Side-chain swaps in a nanobody against MJ1213

The target is the uncharacterized protein MJ1213 from Methanocaldococcus jannaschii.

Target sequence: MKDRKILNEILSNTINELNLNDKKANIKIKIKPLKRKIASISLTNKTIYINKNILPYLSDEEIRFILAHELLHLKYGKYHINEFEEELLFLFPNKEAILINLINKLHQKK

Starting nanobody, numbered sequentially along the chain: EVQLVESGGGVVQPGGSLRLSCAASGFTLSNYYTYWYRQAAGIERELIASISPGGATAYVDSVKGRFTISRDNSENTMYLQMNSLRAEDTGLYYCARPRGPSPGLLDLDLYWGQGTLVTVSS

Predicted complex (target, then binder):
């Protein structure tokens, strides 16, 4: 299971990379079982939830991708507009496949 | 009602080409991440290609350079162009969409089509 300190370091670094320091508002991570998602964000609670059952199988780069994806909702709202996708691809220039490969593996295991 | 209907499968020789179609109804295809999967006999379904709402594509290494995913938004239809087909490409091909609200990138549950069979044999 990933160390909580490592998760918080990745979160902090990702906030910096996305230029979200003025919106940082005590974003925290909670690890819990999720039935249908790898992760989610509550804008009301300022919390990113990570699926407890999937977290042990995630690499640090996959966690960074997931956190960037959730944090971009803070910047652009719930819609995946072109700027959202462009910024995500800037940080991960080759890899919608990061998430696709993860989903494929987890779907087979399910 | 969400429906996905694949078509275009058939029998083809190695090195040949096929174009698969996925007709979507009950939702707007371009609002979702959408996928092609395939399943060979005795193997779990595997993701082979994706297209994002904005049109960005991704492929697994085994099909990269040979397969092209595309979308025609006016027809609400997704395609898979398969070139340089090999015997190992034989299987059932499915299109899929996340079951949750759009765009569904981190959702794990999918709607599936019924599949279209591709057979590559000499």
């Amino acid at each position: 299971m990933k160390d909580r300190k490592i998760l918080n370091e990745i979160l902090s670094n990702t906030i910096n990379e996305l230029n979200l320091n003025d919106k940082k508002a005590n974003i925290k991570i909670k690890i819990k079982p999720l039935k249908r998602k790898i992760a989610s964000i509550s804008l009301t609670n300022k919390t990113i939830y990570i699926n407890k059952n999937i977290l042990p199988y995630l690499s640090d780069e996959e966690i960074r991708f997931i956190l960037a994806h959730e944090l971009l909702h803070l910047k652009y709202g719930k819609y995946h507009i072109n700027e959202f996708e462009e910024e995500l691809l800037f940080l991960f220039p080759n890899k919608e496949a990061i998430l696709i490969n993860l989903i494929n593996k987890l779907h087979q295991k399910k | 009602e969400v429906q996905l209907v694949e078509s275009g499968g058939g029998v083809v020789q190695p090195g040949g080409s096929l174009r698969l179609s996925c007709a979507a109804s009950g939702f707007t295809l371009s609002n979702y991440y959408t996928y092609w999967y395939r399943q060979a006999a005795g193997i779990e379904r595997e993701l082979i290609a994706s297209i994002s709402p904005g049109g960005a594509t991704a492929y697994v290494d085994s099909v990269k350079g040979r397969f092209t995913i595309s979308r025609d938004n006016s027809e609400n239809t997704m395609y898979l162009q398969m070139n340089s087909l090999r015997a190992e490409d034989t299987g059932l091909y499915y299109c899929a969409r996340p079951r949750g609200p759009s765009p569904g990138l981190l959702d794990l549950d999918l709607y599936w089509g019924q599949g279209t069979l591709v057979t590559v044999s000499s």

All structures and binding changes described here are computational predictions, not experimental observations.

The first mutant makes two CDR3 swaps, L105I and L108I. Binder L105 rests against target F65, H69 and L99, while L108 lies along target R36, K37 and I38, pairing backbones with R36. Predicted binding is essentially unchanged, so the starting design remains the baseline. I105 keeps the same neighbors, and I108 keeps the pairing, trades target I38 for I54 and adds a backbone hydrogen bond to target H107. Similar size and hydrophobicity probably make the isoleucines adequate substitutes.

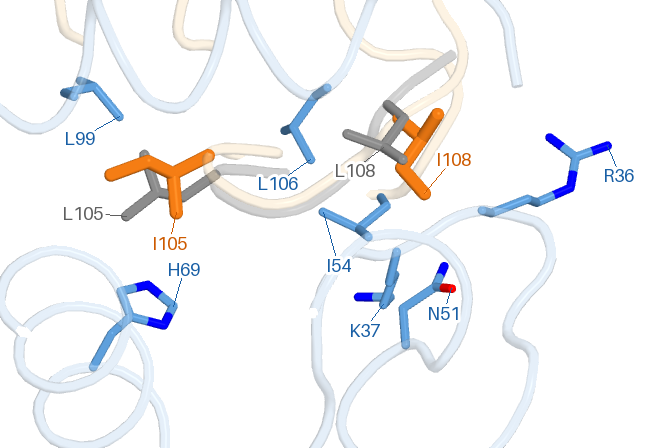
L105I and L108I near target R36, K37, H69 and L99, with old side chains gray, new ones orange and target residues blue. Each close-up shows one of several predicted models, with close polar atoms joined by dashes; the text counts only contacts that most of the models share.

A58I enlarges a CDR2 alanine that sits against target E96 and I100. The mutant scores level with the baseline and is not kept. The isoleucine also reaches target L99, but the nanobody shifts and its framework L47 loses target I100, so gains and losses may cancel.

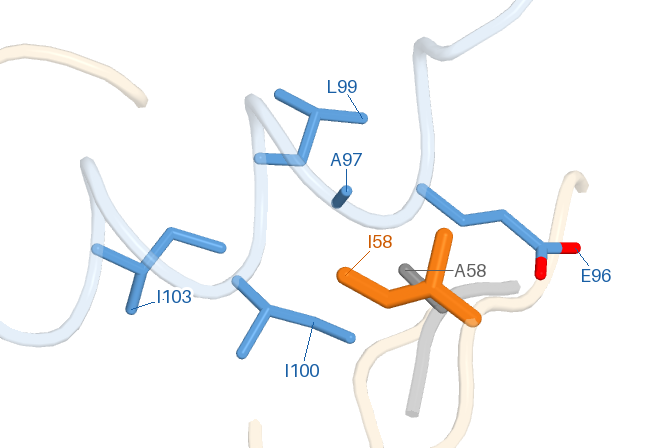
A58I beside target E96, L99 and I100.

Y35I and D107W replace a CDR1 tyrosine that grazes target I103 and a CDR3 aspartate that grazes target R36 and K37. The pair is predicted to impair binding and is dropped. No reliable placement of the nanobody emerges, so contacts cannot show whether the lost tyrosine ring or the bulky tryptophan is responsible.

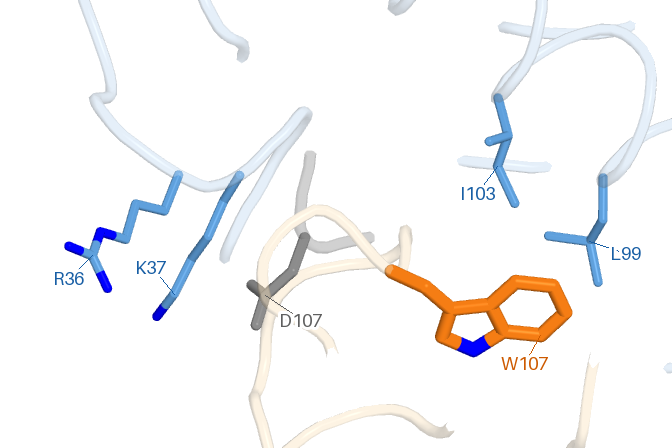
D107W with target R36 and K37.

Y33I in CDR1 and G54D in CDR2 alter two residues that only brush target E85. Predicted binding hardly moves, and the baseline stands. I33 lies loosely by target E96 and L99, and D54 by target L89. Neither side chain engages firmly, which may explain the indifference.

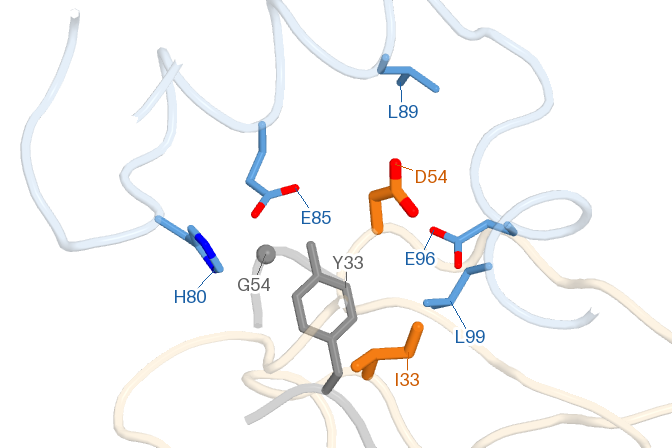
Y33I and G54D near target E85, L89, E96 and L99.

P103S and L106I both fall in CDR3. Binder P103 contacts target H80, and binder L106 touches target H69 while pairing backbones with target I38. The mutant slightly underperforms in silico and is set aside. The nanobody shifts, the S103 backbone bonds to target K37, and I106 meets target I38, L102, I103 and L106 but loses the pairing. The new hydrophobic contacts may not repay that bond or the proline's rigidity, though the two swaps cannot be separated.

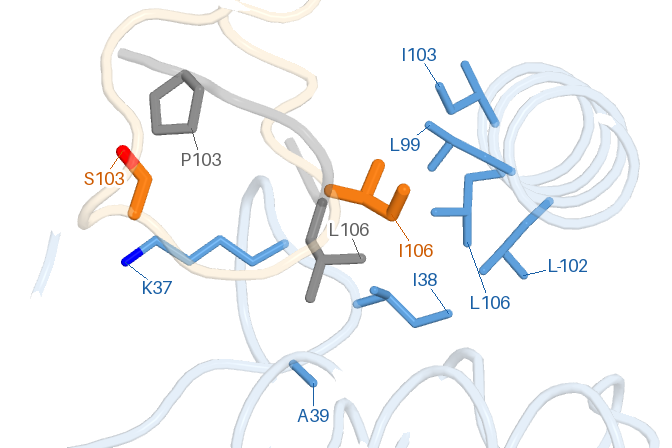
P103S and L106I among target K37, I38, L102, I103 and L106.

T57Y and A58R change adjacent CDR2 residues, of which T57 skims target E96 and A58 contacts target E96 and I100. The mutant scores far below the baseline and is discarded. Its bound position is uncertain. Two large side chains may overcrowd the approach to this target helix, even though arginine could in principle pair with the glutamate.

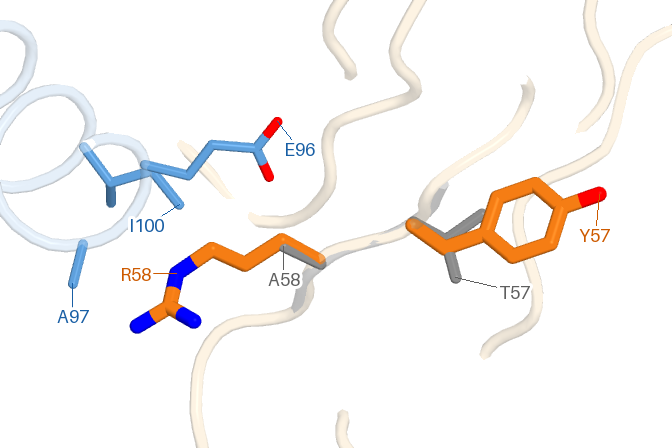
T57Y and A58R near target E96, A97 and I100, with the old binder laid onto the new pose.

D109Y replaces a CDR3 aspartate in marginal contact with target R36. The swap is predicted to destabilize the complex, so the aspartate stays. There is no dependable structure to inspect, but removing a negative charge near the target's basic loop plausibly costs electrostatic attraction.

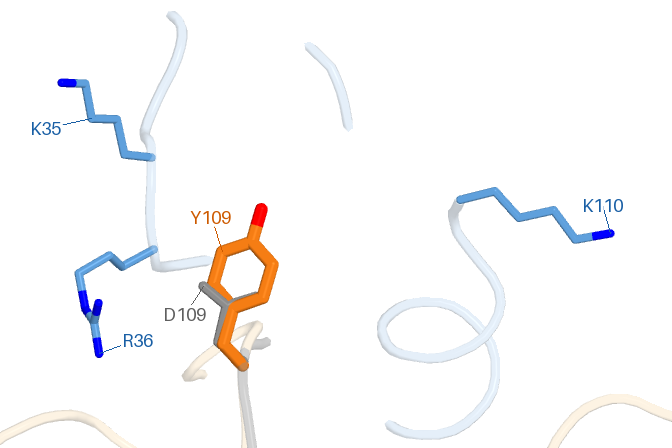
D109Y with target K35, R36 and K110.

G54R puts a long, positive side chain on the CDR2 glycine at the fringe of target E85. The mutant performs like the baseline in silico and is not adopted. R54 forms a salt bridge with target E86 and hydrogen bonds with target N82, while binder R45 comes close to the like-charged target R36. That repulsion, or the cost of ordering and desolvating an arginine, may offset the new bonds.

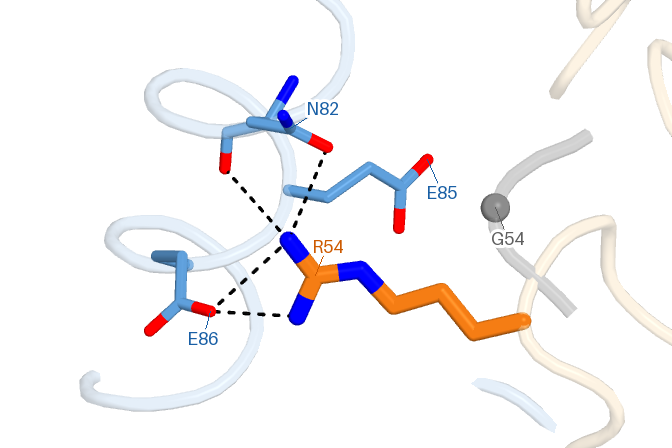
G54R beside target N82, E85 and E86.

L106V shortens the CDR3 leucine that touches target H69 and pairs backbones with target I38. The predicted effect on binding is negligible, and leucine is retained. Valine exchanges target H69 for side-chain contact with target I38 and L102 while preserving the pairing. Together with the P103S and L106I mutant, this suggests that the backbone bond matters more than the exact aliphatic side chain.

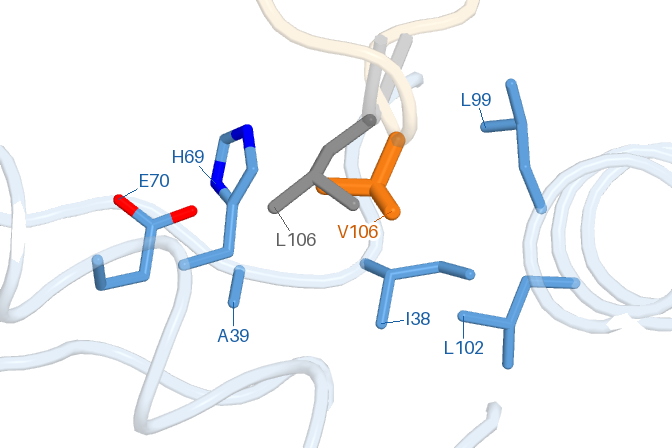
L106V near target I38, H69 and L102.

L105I returns, now with D107S. Binder L105 sits against target F65, H69 and L99, and D107 only skirts target R36 and K37. The mutant scores slightly above the baseline and replaces it. I105 holds target H69 and L99, S107 hydrogen bonds to the backbone of target R36, and binder Y33 gains a hydrogen bond to target E96. A hydroxyl can donate to a backbone carbonyl where a charged aspartate cannot, a plausible benefit, although both swaps may contribute.

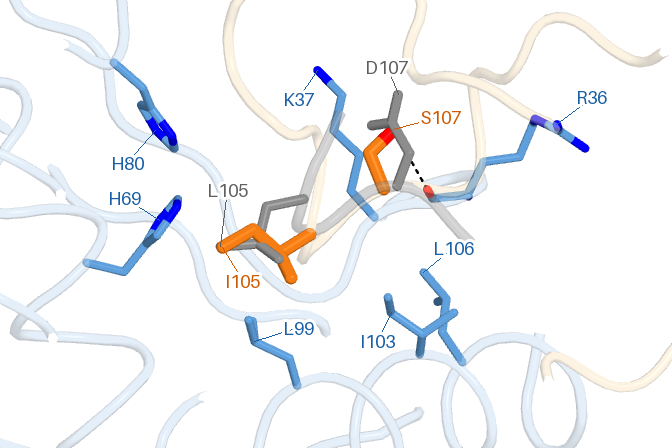
L105I and D107S with target R36, K37, H69 and L99.

L108I is next made alone. In this baseline, binder L108 pairs backbones with target R36 and contacts target R36, L106 and H107. The swap is predicted to improve binding slightly and is carried forward. Isoleucine keeps these partners and adds target K110, so its branching may fit this helix better. The design differs from the neutral first mutant only by D107S, which suggests that the serine contributes.

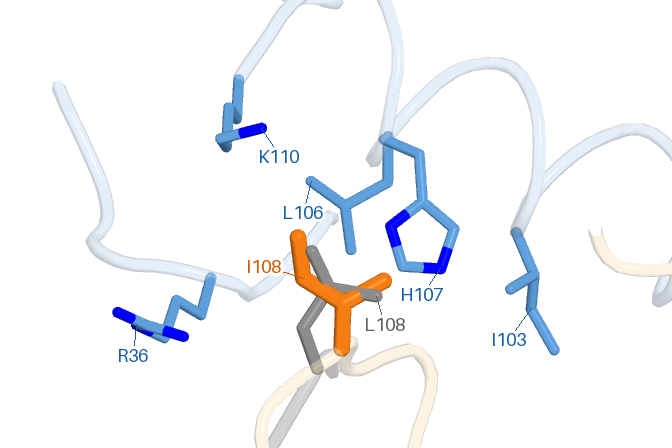
L108I among target R36, L106, H107 and K110.

P101G removes a CDR3 proline that leans on target Y79. The mutant scores about even with the baseline, which is kept. Glycine makes only glancing contact with target K78, Y79 and I81. Elsewhere, binder Y33 moves its packing from target E96 to E85 and binder P53 gains target I81, perhaps compensating.

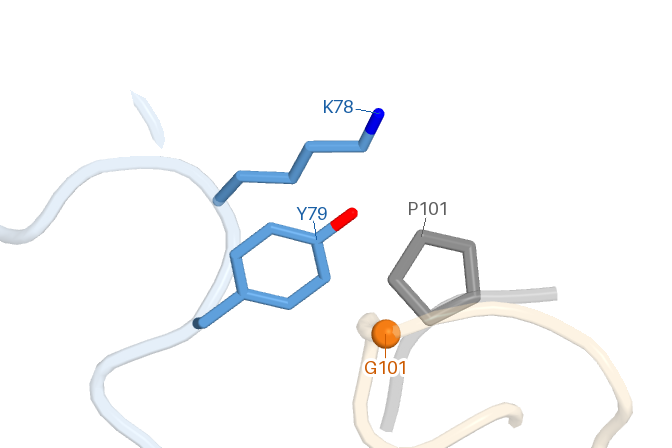
P101G next to target K78 and Y79.

A56G trims a CDR2 alanine that touches target E96, and S107T adds a methyl group to the serine bonded to the target R36 backbone. The mutant is predicted to bind more tightly and becomes the baseline. T107 keeps the bond and binder I108 gains another backbone hydrogen bond to target R36, while binder G56 and Y33 largely release target E96. The branched threonine may steady the loop, but the glycine's share is unresolved.

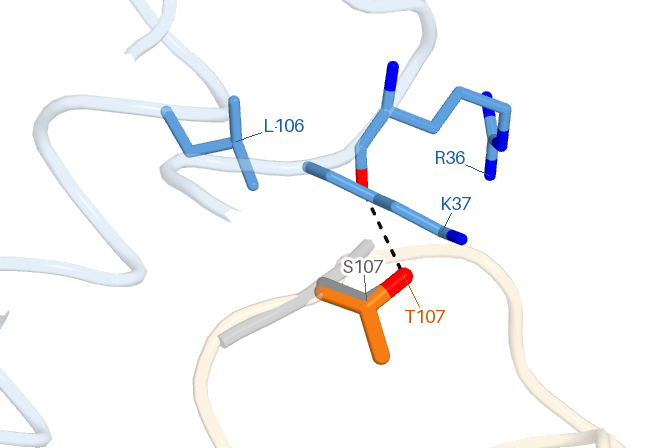
S107T near target R36, K37 and L106.

L29I changes a CDR1 residue with no lasting target contact, and G104E adds an acid at a CDR3 glycine that brushes target H69. The mutant outperforms the baseline in silico by a wide margin, and both swaps are kept. I29 still has no steady partner and E104 only grazes target H69 and H73, so direct contacts do not explain the gain. Nearby, binder P101 and P103 gain target K78, and S102 gains target I81. Replacing a flexible glycine may settle CDR3, though I29 could also act indirectly.

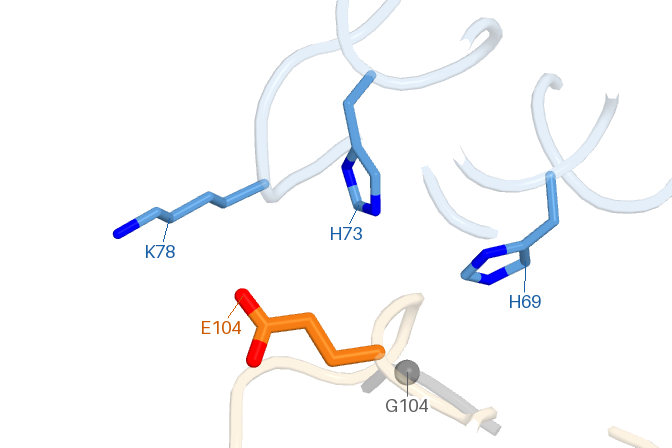
G104E with target H69, H73 and K78.

A58V adds two methyl groups to the alanine facing target E96 and I100. The mutant is predicted to bind far more weakly and is rejected. Valine keeps both neighbors and adds target A97, but binder Y33 loses its hydrogen bond and packing with target E85, and binder L47 loses target I103. Because the larger isoleucine is tolerated in the starting design, size alone is an insufficient explanation. This baseline may be less able to absorb a rearrangement.

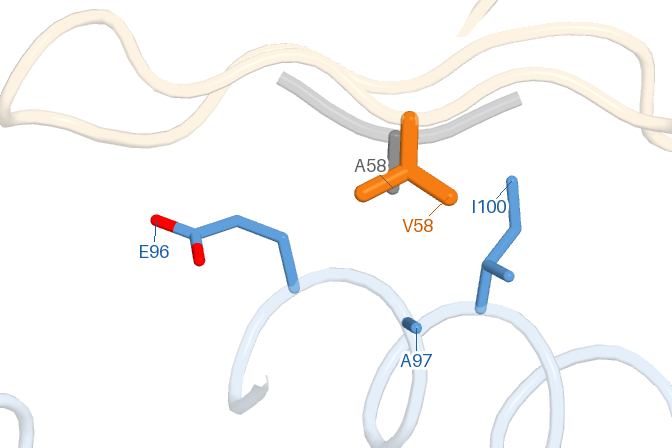
A58V beside target E96, A97 and I100.

A58Y and I108Q replace that same alanine, against target E96 and I100, and the isoleucine that pairs backbones with target R36 and contacts target L106, H107 and K110. The combination is predicted to destabilize the complex severely and is not kept. No trustworthy binding mode results. Crowding at binder position 58 and lost hydrophobic packing at 108 are both plausible causes.

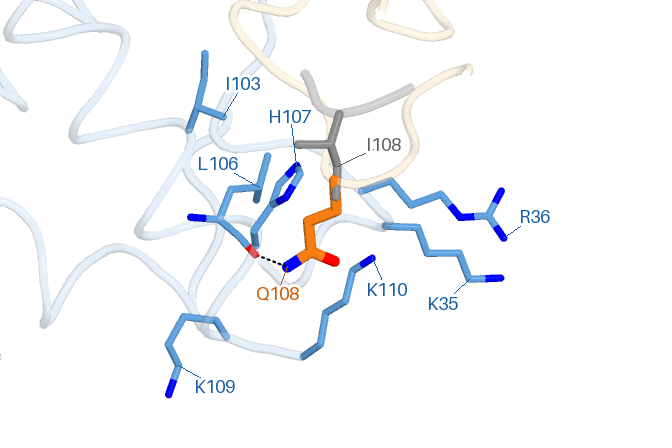
I108Q among target R36, L106, H107 and K110.

The best design overall is the one completed by L29I and G104E. It also carries A56G, L105I, D107T (by way of serine) and L108I, scores far above the starting nanobody, and has a confidently predicted interface.

Final sequence: EVQLVESGGGVVQPGGSLRLSCAASGFTISNYYTYWYRQAAGIERELIASISPGGGTAYVDSVKGRFTISRDNSENTMYLQMNSLRAEDTGLYYCARPRGPSPEILTIDLYWGQGTLVTVSS

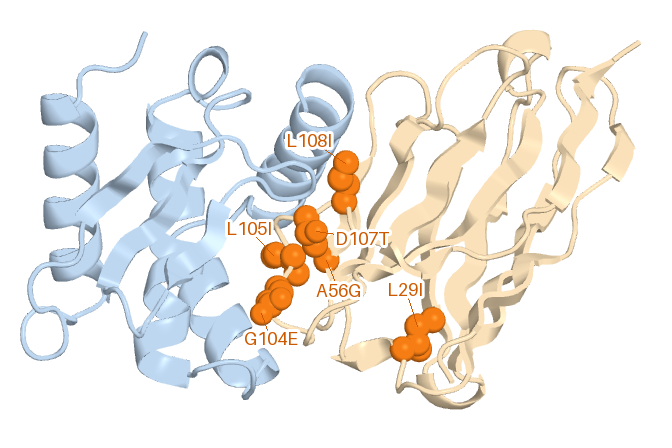
The whole final complex, with the target pale blue, the binder pale orange and side chains that differ from the start as orange spheres.

The predictions favor a binder whose CDR3 runs along the target's R36 to I38 loop, with binder positions 106 and 108 pairing backbones with target I38 and R36. They favor aliphatic side chains at 105, 106 and 108, a small hydroxyl-bearing residue at 107, and aspartate at 109 for a salt bridge with target R36. Binder residues 101 to 103 cover target K78, Y79, I81 and F84, and binder E104 and I29 are favored as a pair, for uncertain reasons.

Outside CDR3, the modelled interface uses hydrogen bonds from binder Y33 to target E85 and K95, S52 to target E96, and Y37 to target H107, while binder L47 and A58 cover target I100. Alanine is the safest residue at 58, where nothing larger improves predicted binding. The predictions argue against replacing binder D109 with an aromatic residue and, on the weaker evidence of paired swaps, against bulk at 107, a polar residue at 108 or loss of the backbone pairing at 106. An added salt bridge from binder position 54 brings no predicted gain.